A phenylalanine on a helix, its ring offering a broad nonpolar surface, was the most distinctive residue of this site on a 4,5-dioxygenase from Silvanigrella. The binder was a nanobody. All structures were computed rather than measured, as was every judgment that a change strengthened, weakened or preserved binding.

Target sequence: MTIIKEVSIEEIDSYHAHVYYEMHNGFEAAKALAQLISNRFQNIIVSNLFDKPVGPHPVPMFEADFSIETFHTFVPWLMLNRQNLNILIHPNTKDMYADHLIFPIWLGNKLELNEEFLRISSNVLKNTTPKERLELM

Starting nanobody: QVQLQESGGGLVQPGGSLRLSCAASGSVSDTDLMGWYRQAPGKQREPVAISLGTDTRDYAEPVKGRFTISRDNAQNKVYLQMNSLKPEDTAVYYCWLLRLKTKDESWGQGTQVTVSS

Modelled complex:
Amino acid sequence: MTIIKEVSIEEIDSYHAHVYYEMHNGFEAAKALAQLISNRFQNIIVSNLFDKPVGPHPVPMFEADFSIETFHTFVPWLMLNRQNLNILIHPNTKDMYADHLIFPIWLGNKLELNEEFLRISSNVLKNTTPKERLELM
Amino acid sequence: QVQLQESGGGLVQPGGSLRLSCAASGSVSDTDLMGWYRQAPGKQREPVAISLGTDTRDYAEPVKGRFTISRDNAQNKVYLQMNSLKPEDTAVYYCWLLRLKTKDESWGQGTQVTVSS
């Protein structure tokens, strides 16, 4: 017998989209996409483009931080405009491990995140603020 | 940018112990993650131990109970005490730092640990 334990959508504070590329393949497309996001969506915070893997990410990426209210316009826009780049979209909840490994949407191919890093860092960060956890990822 | 320098690697027999040290070139705060990764030949770099501040830490499953991470923020150092070493622990060990506020990441040059008869 399967028992479903519901998790409330009120647990979601915001969302991240991580746009993946390699410096020798996809970087120029990612740079163009980051600029287009910034131009079209004033309420999305777009990070710098990283030039090497950071945190749990297996390749370089940039991050777009967006609100619950922006999800319904931004995510469909990404589906149409991702420029053949792989994108991880995840909620930000109190459970950083689940956010990346259980709750995400993948556009394109799923990449192998560093699960052990996520497990260790999630445990280390349990008593920090949501903002501190977000700055890690 | 913080520069990291490891020391304390070497050759040790199975069951032995080593202590790795890592010196940071700049100040390290309680909001910096610091720790150790390792990379064996032909494998990807993997986390070993991560700490926040001086008291909060966790470990990869293969090393739990055998390895201990500690920090001295006053001296800008992090340590890895490795006990009950196994041949599977043979790798280059890298000191690592991630600043939570800026996502700036730093790596040391690595120190070789070899566990062999």

Residues are numbered sequentially along each chain, without an antibody numbering scheme. In the starting model, the target's phenylalanine, F117, lay against the binder's P47 (framework), I50 (CDR2) and W96 (CDR3). Along the same helix, target R119 and N123 met binder D58, while CDR3 reached toward target F50, V54 and L136. Each step modified the baseline, meaning the best design up to that point.

## Step 1: positions 52 and 101

Changing L to Y at position 52 in CDR2 and K to Y at position 101 in CDR3 was predicted to be severely damaging. Binder L52 had grazed target V124, L125 and T128, and K101 had just reached target E135. The variant could not be placed reliably, so its contacts were unknown. Rigid rings may have fitted poorly at these edges, but neither substitution could be singled out. The starting design remained the baseline.

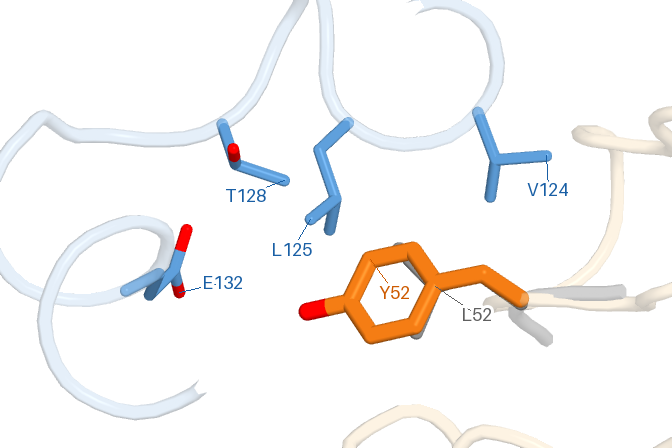
L to Y at position 52, overlaid on the earlier pose, with the old side chain gray, the new one orange, and target V124, L125, T128 and E132 blue. The close-ups each come from a single predicted structure, whose polar contacts are dashed; the text goes by what most predictions agree on, which may be fewer bonds.

## Step 2: positions 52, 56 and 57

Three CDR2 substitutions, L to A at position 52, T to R at position 56 and R to M at position 57, were together predicted to be advantageous. A52 kept only a light touch on target V124, R56 loosened the packing that T56 had made there, and M57 skimmed that valine as R57 had. These contacts did not explain the gain. All three substitutions entered the baseline.

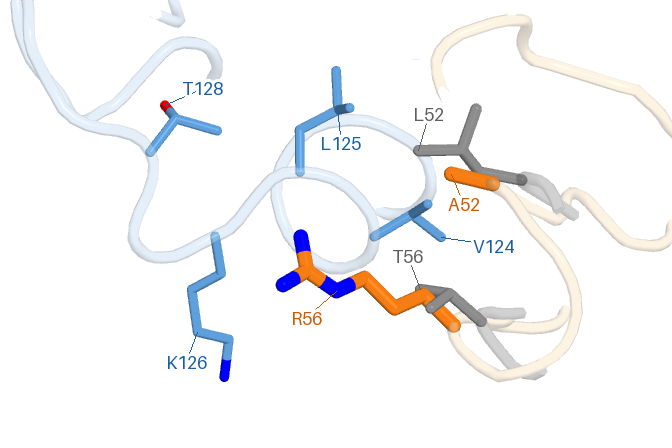
L to A at position 52 and T to R at position 56, with target V124, L125, K126 and T128.

## Step 3: positions 58 and 105

D to E at position 58 in CDR2, paired with E to N at position 105 in CDR3, was predicted to be highly damaging. E58 preserved the salt bridge to target R119 and the packing against I120 and N123, but lost the hydrogen bond to N123. N105 still lay against target V54, although its hydrogen bond moved from the backbone of target G55 to that of P53. Glutamate's extra methylene may have spoiled a precise polar fit, or the change at 105 may have been responsible. Neither was kept.

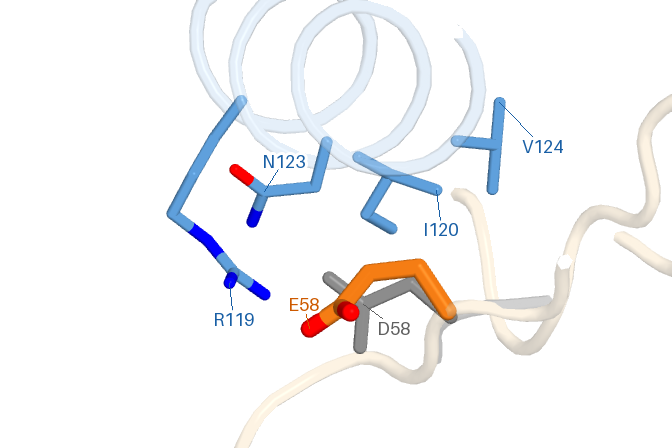
D to E at position 58, with target R119, I120, N123 and V124.

## Step 4: positions 31, 50 and 58

This step combined T to M at position 31, I to M at position 50 and D to M at position 58, and was predicted to be strongly damaging. T31 in CDR1 had lacked a stable contact, whereas I50 had covered target F117 and I120, and D58 had bonded to target R119 and N123. No dependable pose emerged, and the baseline stood. Methionine cannot replace a carboxylate's salt bridge, which offered one plausible reason.

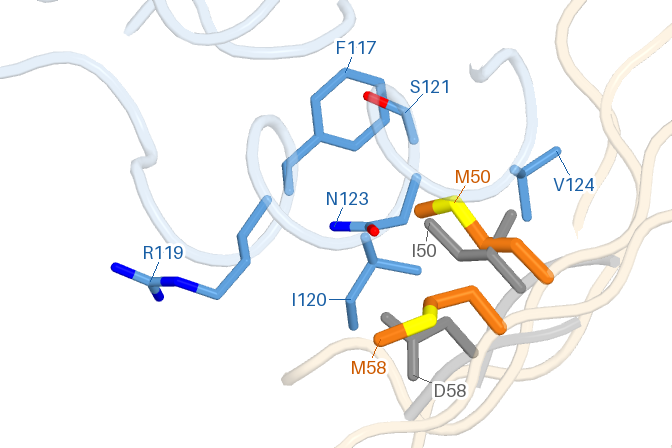
D to M at position 58 and I to M at position 50, with target F117, R119, I120 and N123.

## Step 5: positions 57, 96 and 100

Together, M to V at position 57, W to V at position 96 and L to W at position 100 were predicted to be very damaging. M57 had only brushed target V124, but in CDR3, W96 had rested on target F117 and L100 on target L136. The variant's placement was uncertain, and it was dropped. Shrinking one nonpolar side chain while enlarging another may have disrupted the fit between the surfaces.

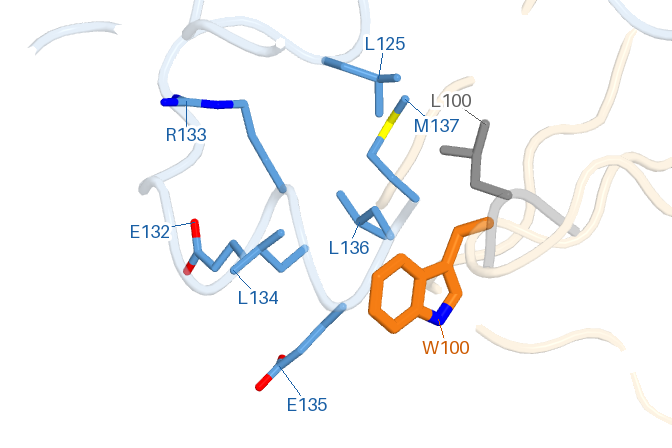
L to W at position 100, overlaid on the earlier pose, with target L125, E135, L136 and M137.

## Step 6: positions 50, 58 and 59

CDR2 next received I to H at position 50, D to N at position 58 and Y to H at position 59, a set predicted to be severely damaging. With no reliable pose, only the old contacts gave clues. Histidine was probably a poorer partner than isoleucine for the nonpolar target F117 and I120, and asparagine removed the charge facing target R119. Y59 had made a backbone hydrogen bond to R119, leaving its side chain's role unclear. The baseline was unchanged.

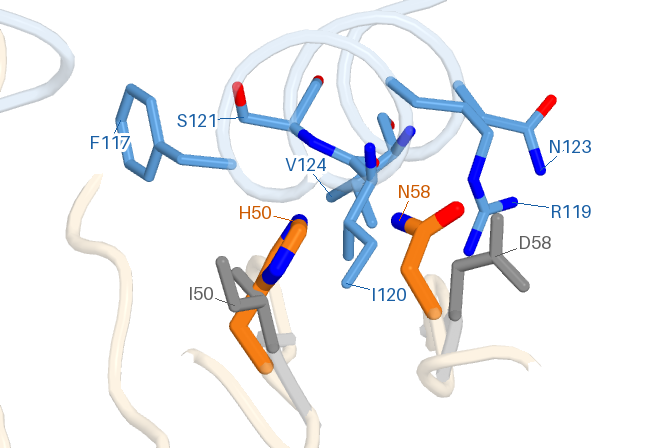
D to N at position 58 and I to H at position 50, overlaid on the earlier pose, with target F117, R119, I120 and N123.

## Step 7: position 52

On its own, A to T at position 52 was predicted to be highly damaging. A52 had made only glancing contact with target V124, and the threonine variant had no trustworthy pose. Size alone was an unlikely cause, since the larger leucine had been accommodated at the start. Threonine's hydroxyl, or its branching next to the backbone, may have disturbed CDR2. Alanine stayed.

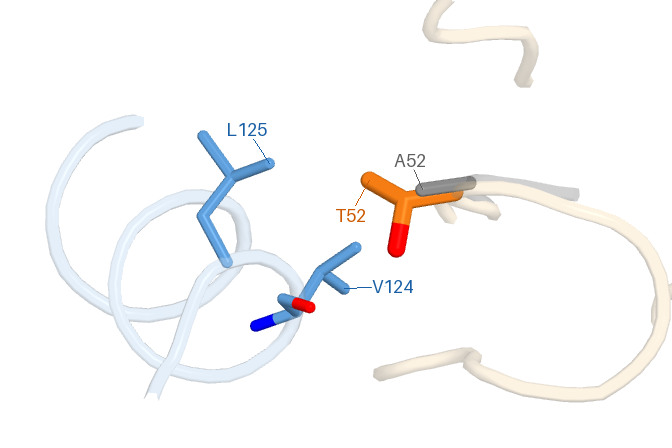
A to T at position 52, overlaid on the earlier pose, with target V124 and L125.

## Step 8: position 101

The single substitution K to F at position 101 was predicted to be strongly damaging. In the baseline, K101 lay against target E135; with phenylalanine, the complex could not be modelled with confidence. A flexible, positive side chain plausibly suited this acidic neighbour better than a ring did, a reading consistent with the tyrosine variant in step 1. Lysine was retained.

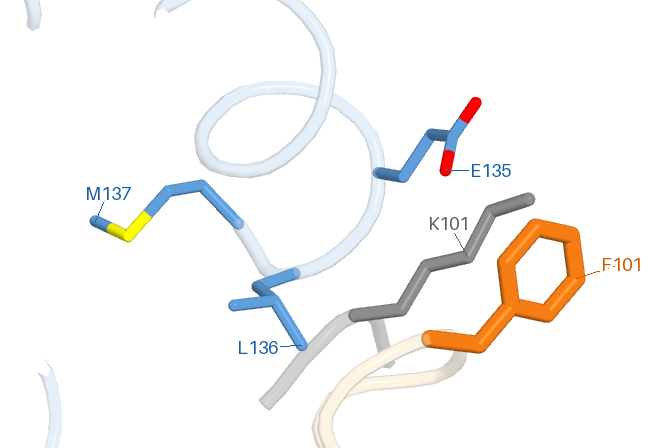
K to F at position 101, overlaid on the earlier pose, with target E135, L136 and M137.

## Step 9: positions 50 and 58

When I to T at position 50 accompanied D to R at position 58, the result was predicted to be very damaging. No clear binding arrangement was found, and both were discarded. Threonine offered less nonpolar surface to target F117 and I120, while arginine put a positive charge where aspartate had paired with target R119. Either could have contributed.

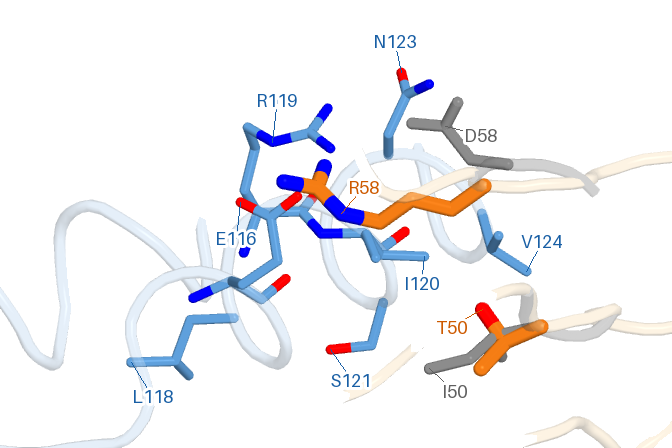
D to R at position 58 and I to T at position 50, overlaid on the earlier pose, with target R119, I120, N123 and V124.

## Step 10: position 100

L to Q at position 100 was predicted to be severely damaging. L100 had nestled against target L136, whereas Q100 met target M137 with the binder in a different pose. A polar amide may have been unable to sustain the nonpolar packing that helped orient CDR3. The baseline kept leucine.

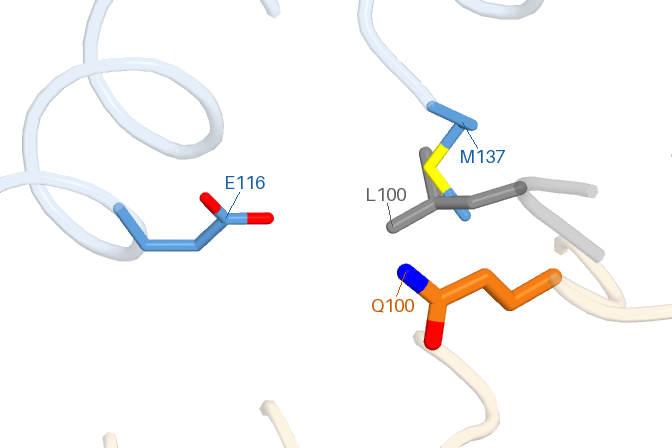
L to Q at position 100, with the old binder overlaid on the new pose beside target E116 and M137.

## Step 11: positions 30 and 103

Making D to N at position 30 in CDR1 and K to L at position 103 in CDR3 was predicted to be advantageous. Position 30 had no lasting target contact before or after. L103 gave up lysine's salt bridge to target E63 but stayed against target F50, a suitable partner for a nonpolar side chain.

Elsewhere, binder I50 gained contact with target V124, and binder L98 with target F117. Binder A60 and E61 lost their contacts with target E116, and E61 also lost its salt bridge to target R119. Better nonpolar packing may have outweighed these losses, though neither substitution was tested alone. Both were carried forward.

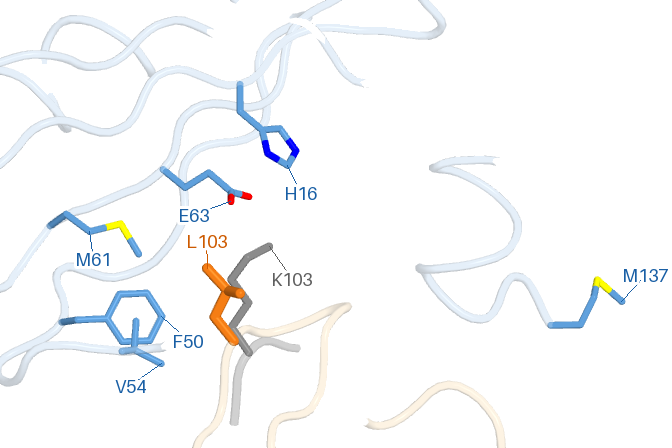
K to L at position 103, with target F50, V54, M61 and E63.

## Step 12: position 51

In CDR2, S to D at position 51 was predicted to be highly damaging. S51 had lightly touched target V124, while D51 had no consistent partner. Binder A52 settled against V124, but the contacts of binder I50 with V124 and binder L98 with target F117 disappeared. The new charge may have acted indirectly by shifting the loop. Serine remained.

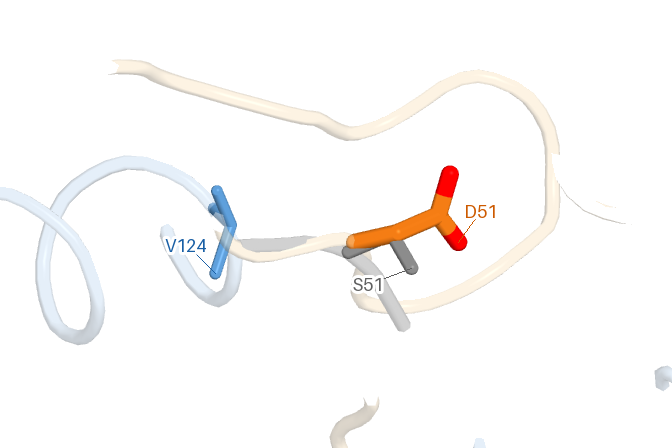
S to D at position 51, with target V124.

## Step 13: position 32

The CDR1 substitution D to Y at position 32 was predicted to be advantageous. D32 had made no persistent contact, and Y32 only just reached target L136. Meanwhile, binder R56 gained packing against target T128, and binder L33 lost its packing against target L125. The faint new contact hardly explained the benefit, which may have involved adjustments in the loops. Tyrosine joined the baseline.

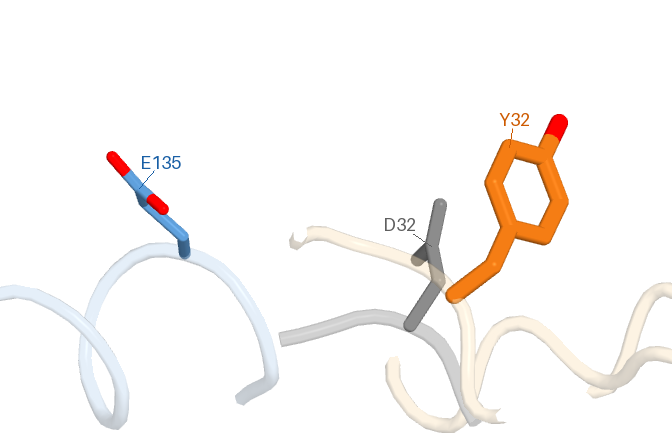
D to Y at position 32, with target E135.

## Step 14: positions 56 and 103

R to E at position 56 came with L to F at position 103, and the pair was predicted to be strongly damaging. R56 had formed a salt bridge with target E132, a hydrogen bond to the backbone of N127 and packing against T128. E56 bonded to N127 and lay against target V124, but lacked the salt bridge.

F103 added target H57 and M61 to leucine's partners, F50 and V54, and binder L33, A52 and L100 also gained packing. Reversing the charge near E132 may have cost more than this packing supplied, or the ring may have fitted awkwardly. Neither substitution was adopted.

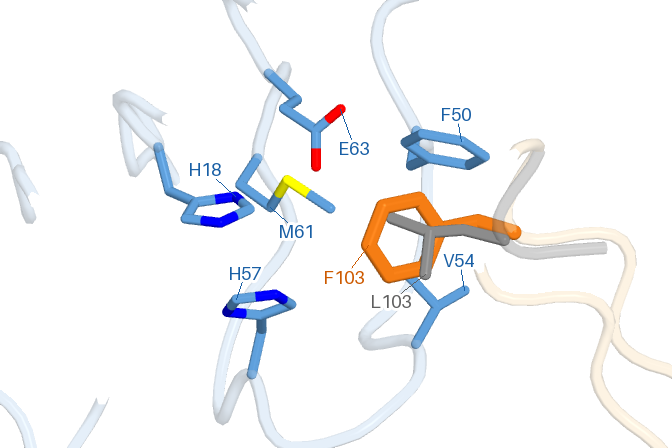
L to F at position 103, with target F50, V54, H57 and M61.

## Step 15: positions 32 and 33

Two CDR1 substitutions, Y to F at position 32 and L to I at position 33, were predicted to be very damaging. Y32 had grazed target L136, and L33 had grazed target S121 and L125; neither replacement held a steady contact. Such small losses did not account for so large an effect. The baseline was retained.

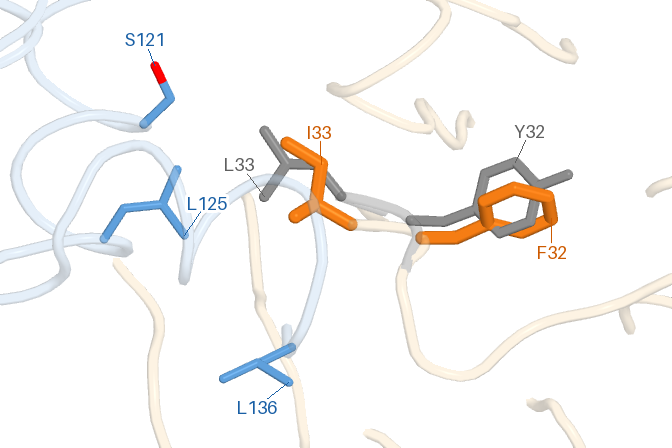
L to I at position 33 and Y to F at position 32, with target S121, L125 and L136.

## The resulting design and the site's preferences

Best design overall: QVQLQESGGGLVQPGGSLRLSCAASGSVSNTYLMGWYRQAPGKQREPVAISAGTDRMDYAEPVKGRFTISRDNAQNKVYLQMNSLKPEDTAVYYCWLLRLKTLDESWGQGTQVTVSS

This nanobody carried N30, Y32, A52, R56, M57 and L103, from steps 2, 11 and 13. Together they were predicted to be highly advantageous relative to the start, and the interface was modelled with confidence.

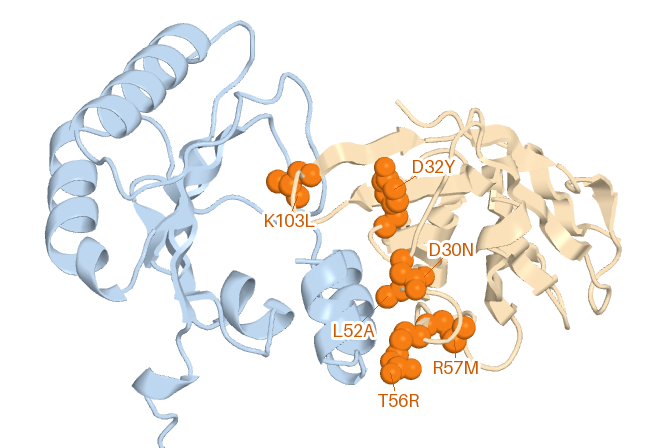
The final complex, with the target pale blue, the binder pale orange, and side chains that differ from the start as orange spheres.

The predictions favored a nonpolar centre, with binder P47, I50, W96 and L98 around target F117, and P47 and I50 also covering target I120. In CDR3 they favored leucine at 103 against target F50 and V54, and glutamate at 105 bonding to the backbone of target G55. Leucine was preferred at 100 and lysine at 101, which in the final model met target L125 and M137, respectively.

At the polar edge, the favored design had arginine at 56 facing target E132, aspartate at 58 bonding to target N123, and binder Y59 and E61 engaging target R119. Every variant that replaced I50 or D58 fared far worse, although these positions, like 56, 96, 103 and 105, were only changed alongside others.

Single substitutions gave the clearest guidance. The predictions favored tyrosine over aspartate at binder position 32, and favored avoiding aspartate at 51, threonine at 52, glutamine at 100 and phenylalanine at 101.